# Nanobody design against a bacterial HEPN domain protein

The target is a bacterial MAE-28990/MAE-18760-like HEPN domain-containing protein.

Target sequence: MDRKKQLEVFQAQTANLRVLEQGWNHTKRGIHRDLIADNQPSVELQTKLLALIYCAWSETAFSKLIHTPHCFELDEIRQIKAAGEKGSIVTAWGKCVALALKKIQSRNGNYVPNVKQELGRLIKTYVEEPSQLRNKVAHGQWRIALNSKNTAQNPELTASLADIDLVKLDLLKEGCEGLCLIVESLIESPEKAFHRDYWPLLCQVKERLANSARFTLEAKTQLLKQKRSLAGDITLRSTRPAQAG

Starting nanobody, numbered sequentially: DVQLVESGGGLVQPGGSLRLSCAYSGSIYRFLGMDWYRQAPGKERELVAGIFHFAEGIADSTNYADSVKGRFTISRDSAKNTVYLQMNSLKPEDTAVYYCNAERGLLLRGRNYWGQGTQVTVSS

A model of the two together, with the target as the first chain:
Amino acid sequence: MDRKKQLEVFQAQTANLRVLEQGWNHTKRGIHRDLIADNQPSVELQTKLLALIYCAWSETAFSKLIHTPHCFELDEIRQIKAAGEKGSIVTAWGKCVALALKKIQSRNGNYVPNVKQELGRLIKTYVEEPSQLRNKVAHGQWRIALNSKNTAQNPELTASLADIDLVKLDLLKEGCEGLCLIVESLIESPEKAFHRDYWPLLCQVKERLANSARFTLEAKTQLLKQKRSLAGDITLRSTRPAQAG
Amino acid sequence: DVQLVESGGGLVQPGGSLRLSCAYSGSIYRFLGMDWYRQAPGKERELVAGIFHFAEGIADSTNYADSVKGRFTISRDSAKNTVYLQMNSLKPEDTAVYYCNAERGLLLRGRNYWGQGTQVTVSS
Repeated sequence: MDRKKQLEVFQAQTANLRVLEQGWNHTKRGIHRDLIADNQPSVELQTKLLALIYCAWSETAFSKLIHTPHCFELDEIRQIKAAGEKGSIVTAWGKCVALALKKIQSRNGNYVPNVKQELGRLIKTYVEEPSQLRNKVAHGQWRIALNSKNTAQNPELTASLADIDLVKLDLLKEGCEGLCLIVESLIESPEKAFHRDYWPLLCQVKERLANSARFTLEAKTQLLKQKRSLAGDITLRSTRPAQAG
Repeated sequence: DVQLVESGGGLVQPGGSLRLSCAYSGSIYRFLGMDWYRQAPGKERELVAGIFHFAEGIADSTNYADSVKGRFTISRDSAKNTVYLQMNSLKPEDTAVYYCNAERGLLLRGRNYWGQGTQVTVSS
């Protein structure tokens, strides 16, 4: 792969992300409608579709990130891809972070190890854990998960299939976007933009997750029903905002 | 369910050494990280050391509070499901209850698990 092919991959994955964003928004709007209508069977099915879209989006976002022009050397991109082929997407992310952190030239002895640990925690939460659920859903195990040998039920993943919802998938997407922004700033501007933006971005992701217990599917459903009721009342001085879902 | 059990605390003279152990249930790969904290009387609980296992074949990442760097070493033995804190050159300021902490995430259901604590006393 040369630099011309690198740019071609970057542009292709940029276009693919736009389609995945459209699919994400379309599926979310369907879930919103079903929540308002209390159509729980449809909510459950559409949530599995949204989970598949999330994981596809996450992998495509990573592929775009590592092909960003003027960031990684061609051999570094090759090493990241090779790590993913021999291991998993998590192994590819690990290699990506290791190579990206080498771009930091001068800091106290705890800085780089602390960044590596925080990014590793984000990768486990926003990439690894969802990929485990995705593997079951992609193989048809939408309701009851099986163990890896298909010889018994997997109670933990079965519970996760039942528990995943729109609010959690939104949080996953927001956190993965934050992870991608942090790593992007590191590879584009390791000595300036990264040091400025790392901590605020990390705090934003961590605070959003820490406050997540307040953002339940039930609370989201009540908000959606309120917006529908308010939009139907023409006696209010309402200007209905345009919403993409 | 995750359970953490600390051991290895005790009374030691200044300059002495202790090794704390944290026995955990389940696989370390399911944790977002494992840490040692300490809390002295009348003080806030503070991070002492952390260990993170990224993936198979990649060396663990470790970090330390400035006050213990060079004296304390965090390590793990996955075959024994145990994380260790080797504490050397102990000072009276290291006197505290030491807690093992593990964070486990499962699709944003992150939970912090704490052991009961083990007392370390550094005194003449």

All structures and binding outcomes here are computed, and none has been checked by experiment.

## R30G and F31I

How do R30G and F31I together affect affinity? Predicted affinity decreases. The mutations remove a charge and an aromatic ring from CDR1, but neither design docks reliably, so contacts cannot explain the difference. The starting design remains the current lead.

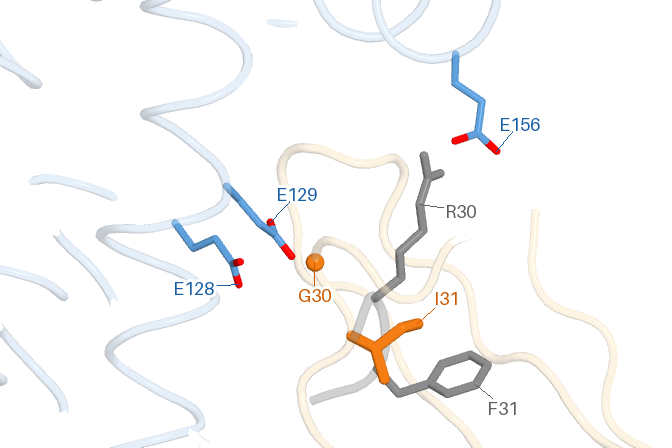
R30G and F31I with target Glu128, Glu129 and Glu156; old side chains are gray, new ones orange and target residues blue. Only one of the repeated predictions is pictured each time, with dashes for its possible hydrogen bonds; some don't hold up in repeat predictions, and the text doesn't count them.

## R104K

Is the effect of R104K positive, negative or null? Positive, by prediction. The binder now settles into a defined pose, with Lys104 in CDR3 forming a salt bridge to target Glu156. Arginine is also positively charged, so lysine's slimmer tip may simply fit better. This variant becomes the current lead.

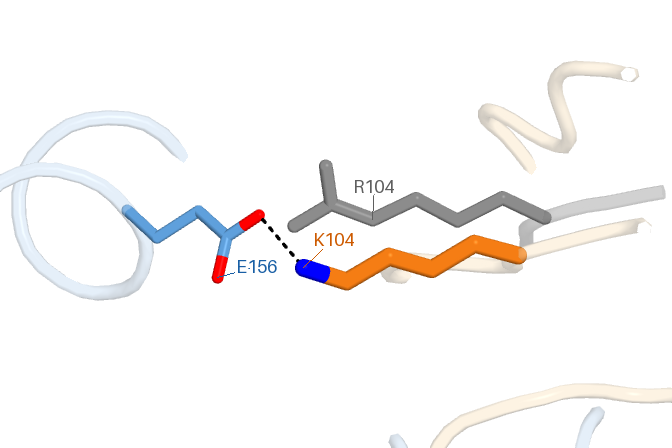
R104K with target Glu156.

## L32D

Is L32D a gain, a loss or a wash? A large predicted loss. Leu32 in CDR1 rests against target Lys124, and with aspartate the pose becomes uncertain. Although Lys124 is positive, its hydrocarbon stem is probably what the binder uses here.

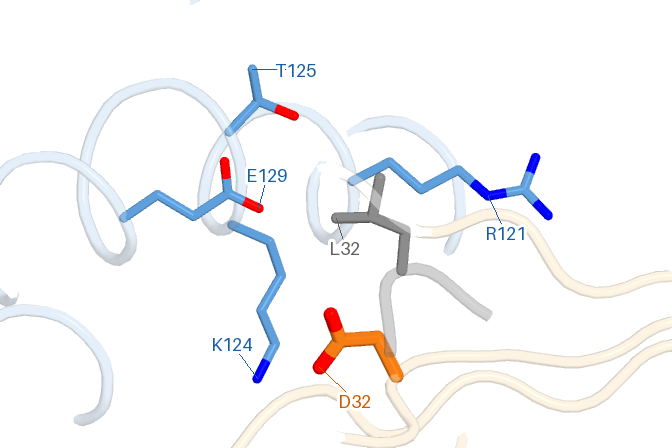
L32D with target Arg121, Lys124, Thr125 and Glu129.

## A55G

Is A55G worth synthesizing for tighter binding? No, it is expected to bind worse. Ala55 in CDR2 only grazes target Thr91, yet the glycine variant has no dependable pose. So small a contact explains little; glycine may loosen the loop.

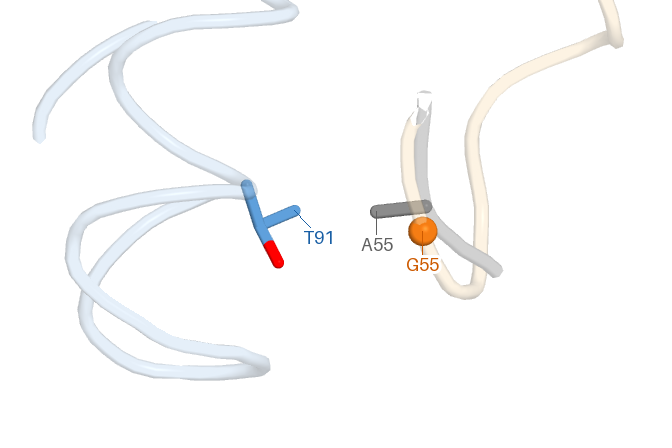
A55G with target Thr91.

## H53Q and F54D

If I introduce H53Q and F54D, does binding go down? Yes, predicted binding drops sharply. Both CDR2 residues originally hydrogen-bond to target Lys124 through the backbone, and Phe54 covers target Gly94, Lys116, Gly120 and Ile123. The variant has no reliable pose. A carboxylate seems ill suited to this largely nonpolar patch, though the mutations' effects cannot be separated.

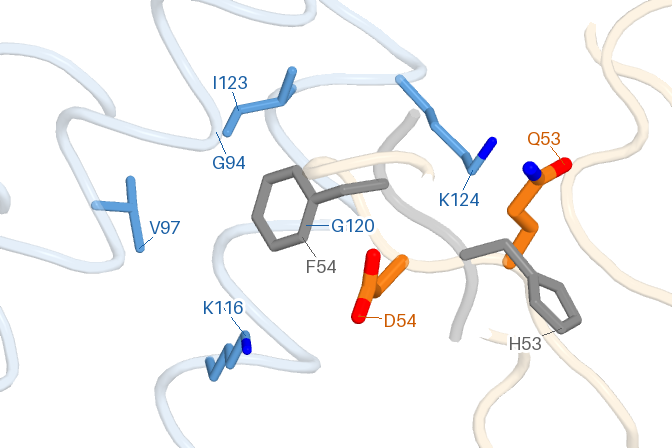
H53Q and F54D with target Gly94, Lys116, Gly120, Ile123 and Lys124.

## L106Y

What does L106Y do to affinity? Predicted affinity increases greatly. Leu106 in CDR3 leans on target Glu156. Tyrosine instead lies against target Ala159, Ser160 and Asp163, hydrogen-bonding to the backbone of the first two and to Asp163. Binder Leu107 also trades packing on target Glu129 for Asp163 and Lys168.

A ring with a polar tip appears to suit this surface, offering both packing and hydrogen bonds. The current lead now carries R104K and L106Y.

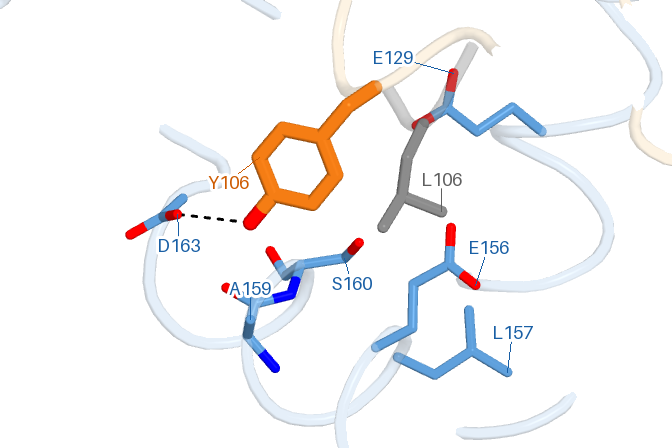
L106Y with target Glu156, Ala159, Ser160 and Asp163.

## H53S

Is the effect of H53S positive, negative or null? Essentially null in the prediction. Serine keeps this CDR2 position's backbone hydrogen bond to target Lys124, and binder Leu32 gains contact with target Arg121. The histidine ring seems dispensable, but the current lead is unchanged.

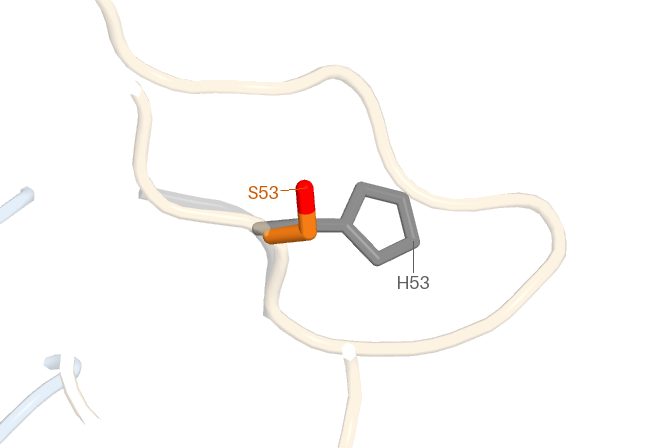
H53S, with no target residue close enough to draw.

## H53S and I58F

Is H53S with I58F a gain, a loss or a wash? A large predicted gain. In CDR2, Ile58 touches target Gly94 and Lys95, and phenylalanine extends that contact to Thr91. Binder Phe54 picks up target Val90, and binder Leu32 again meets Arg121, while Ser53 trades the hydrogen bond to target Lys124 for a faint contact.

Since H53S alone changes little, I58F probably drives the gain, laying a flat ring over the helix where glycine leaves room. Both mutations join the current lead.

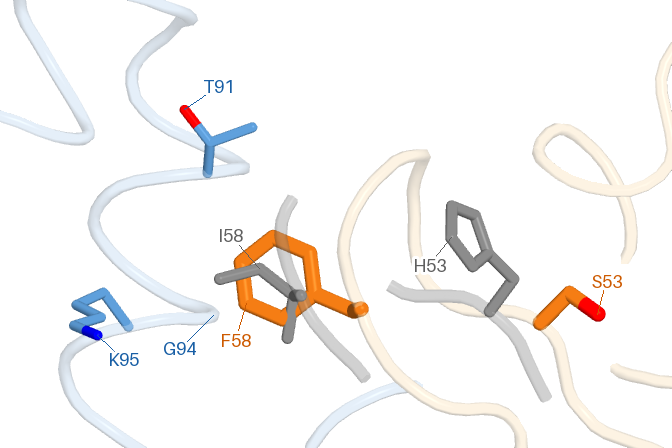
H53S and I58F with target Thr91, Gly94 and Lys95.

## F54W

Is F54W worth making for tighter binding? No, the model predicts weaker binding. Tryptophan keeps most of this CDR2 position's contacts, losing target Val90 but adding Val97, Lys116 and Leu119. Binder Ser53 also regains its hydrogen bond to target Lys124. The extra contacts do not explain the decline; the larger ring may fit awkwardly.

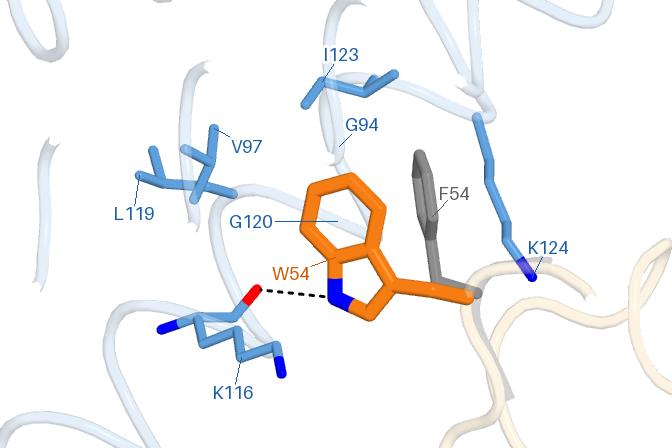
F54W with target Gly94, Val97, Lys116, Leu119, Gly120, Ile123 and Lys124.

## K104N

If I introduce K104N, does binding go down? Yes, it is predicted to fall steeply. Short, neutral asparagine loses the salt bridge to target Glu156 and finds no lasting partner. Nearby, binder Tyr106 loses its hydrogen bonds to target Ala159 and Asp163, and binder Leu107 returns to target Glu129. The salt bridge may therefore help position the rest of CDR3.

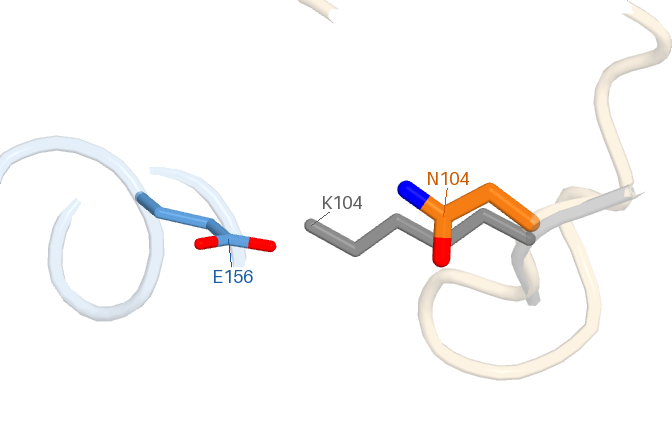
K104N with target Glu156.

## F54K

How does F54K affect affinity? Computed affinity decreases severely. Phe54 sits against target Val90, Gly94, Gly120 and Ile123, whereas the lysine variant cannot be placed reliably. This nonpolar hollow probably needs a ring to fill it and offers little to a charged tip.

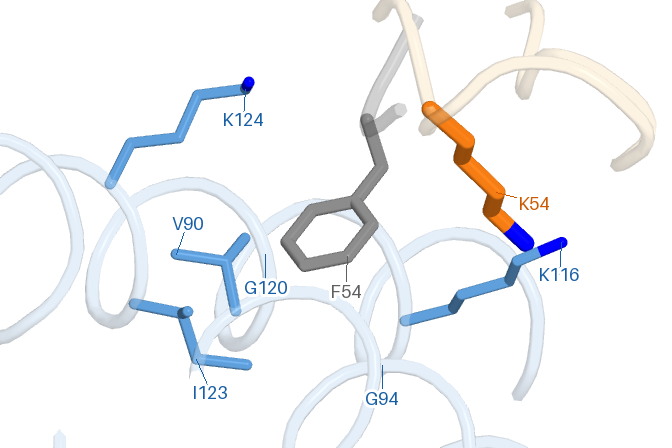
F54K laid onto the earlier design's pose, with target Val90, Gly94, Gly120, Ile123 and Lys124.

## L32K and R109L

Is the effect of L32K with R109L positive, negative or null? Strongly negative, as modelled. In CDR1, Lys32 keeps the backbone hydrogen bond to target Arg121 but gives up leucine's packing on Arg121 and Lys124, instead hydrogen-bonding to Thr125 and forming a salt bridge with Glu129. In CDR3, R109L removes a like charge near target Lys168, but leucine makes no lasting contact.

Meanwhile, binder Tyr106 loses hydrogen bonds to target Ala159 and Asp163. The new charge pair may not repay these losses, though neither mutation can be blamed alone.

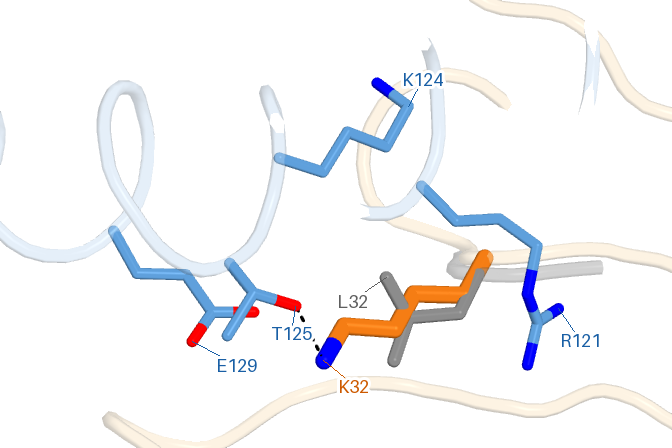
L32K with target Arg121, Lys124, Thr125 and Glu129.

## F52T and Y106R

Is F52T with Y106R a gain, a loss or a wash? A heavy predicted loss. Phe52 in CDR2 spans target Gln117, Gly120, Arg121 and Lys124, while Tyr106 in CDR3 holds Ala159, Ser160 and Asp163. Without these rings, no clear pose emerges. Threonine is probably too small and arginine may not reproduce tyrosine's fit, but their shares are unknown.

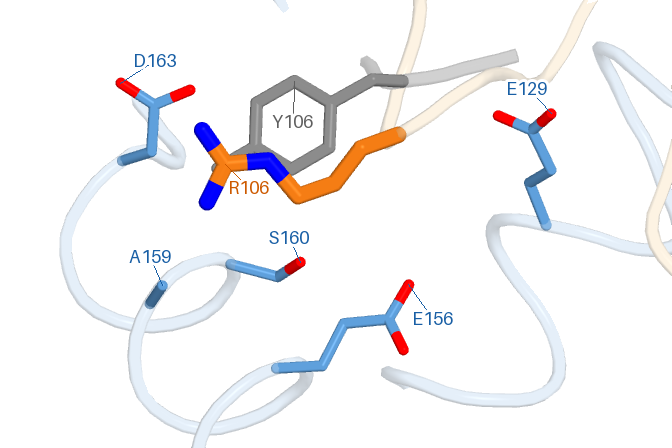
Y106R with target Glu156, Ala159, Ser160 and Asp163.

## F58T

Is F58T worth synthesizing for tighter binding? No, predicted binding weakens. Phe58 in CDR2 covers target Thr91, Gly94 and Lys95, while threonine maintains no contact. Together with the isoleucine comparison, this suggests the position needs nonpolar bulk and reach.

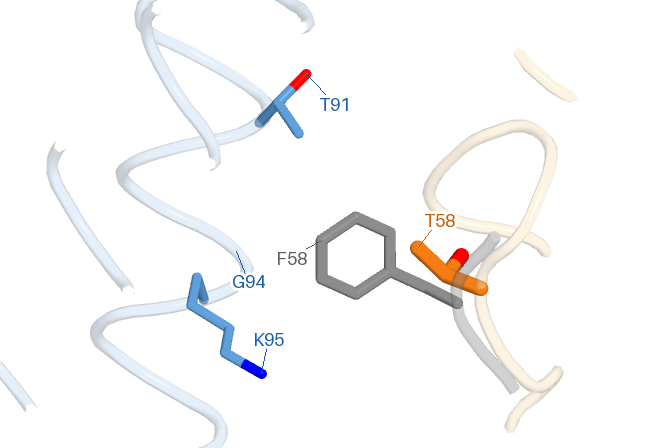
F58T with target Thr91, Gly94 and Lys95.

## L32M and F54V

If I introduce L32M and F54V, does binding go down? Yes, modelled binding drops substantially. Met32 in CDR1 keeps target Lys124 but loses Arg121. Val54 in CDR2 retains the backbone hydrogen bond to Lys124, but packs only against target Gly120.

The pose shifts, breaking the salt bridge between binder Glu103 and target Arg121 and separating binder Phe52 from target Gln117 and binder Phe58 from target Thr91. Both replacements are hydrophobic, so shape probably matters too, although either could be responsible.

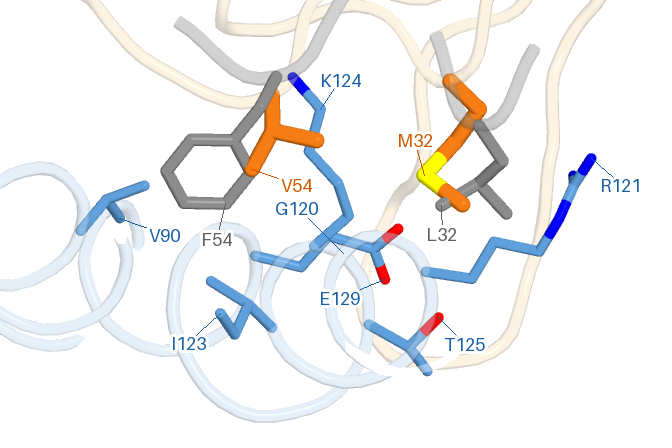
L32M and F54V with target Val90, Gly120, Arg121, Ile123 and Lys124.

## What this target wants from a binder

The best design carries H53S, I58F, R104K and L106Y. Its interface is confidently modelled, and its predicted binding is far better than the starting design's.

Final sequence: DVQLVESGGGLVQPGGSLRLSCAYSGSIYRFLGMDWYRQAPGKERELVAGIFSFAEGFADSTNYADSVKGRFTISRDSAKNTVYLQMNSLKPEDTAVYYCNAEKGYLLRGRNYWGQGTQVTVSS

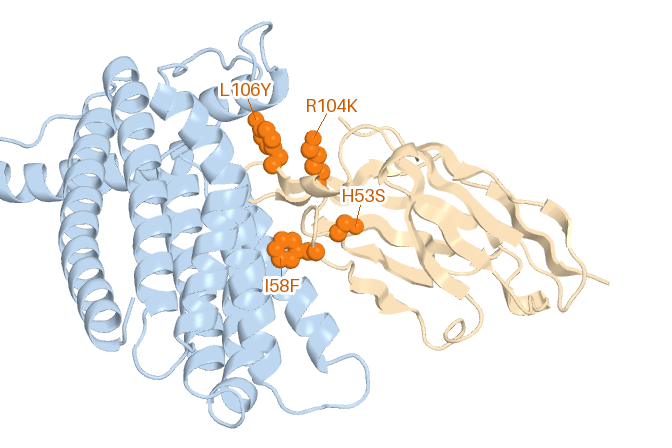
The whole final complex, with the target pale blue, the binder pale orange and side chains that differ from the start as orange spheres.

The predictions favor an aromatic CDR2, with phenylalanines at 52, 54 and 58 covering the target helices around Gly94 and Gly120. Position 53 accepts histidine or serine. In CDR1, they favor Leu32 against target Arg121 and Lys124.

In CDR3, they favor Lys104 paired with target Glu156, and Tyr106 packing and hydrogen-bonding at target Ala159, Ser160 and Asp163. Other modelled contacts are never mutated directly: binder Glu103 pairs with target Arg121, binder Leu107 covers target Ile164 and Lys168, and binder Leu108 nestles among target Tyr126, Leu171, Leu172 and Leu209.

The predictions argue against charge at binder positions 32 and 54, tryptophan at 54, glycine at 55, and short polar residues at 58 or 104. They reward a side chain's fit more consistently than added contacts or a nearby opposite charge.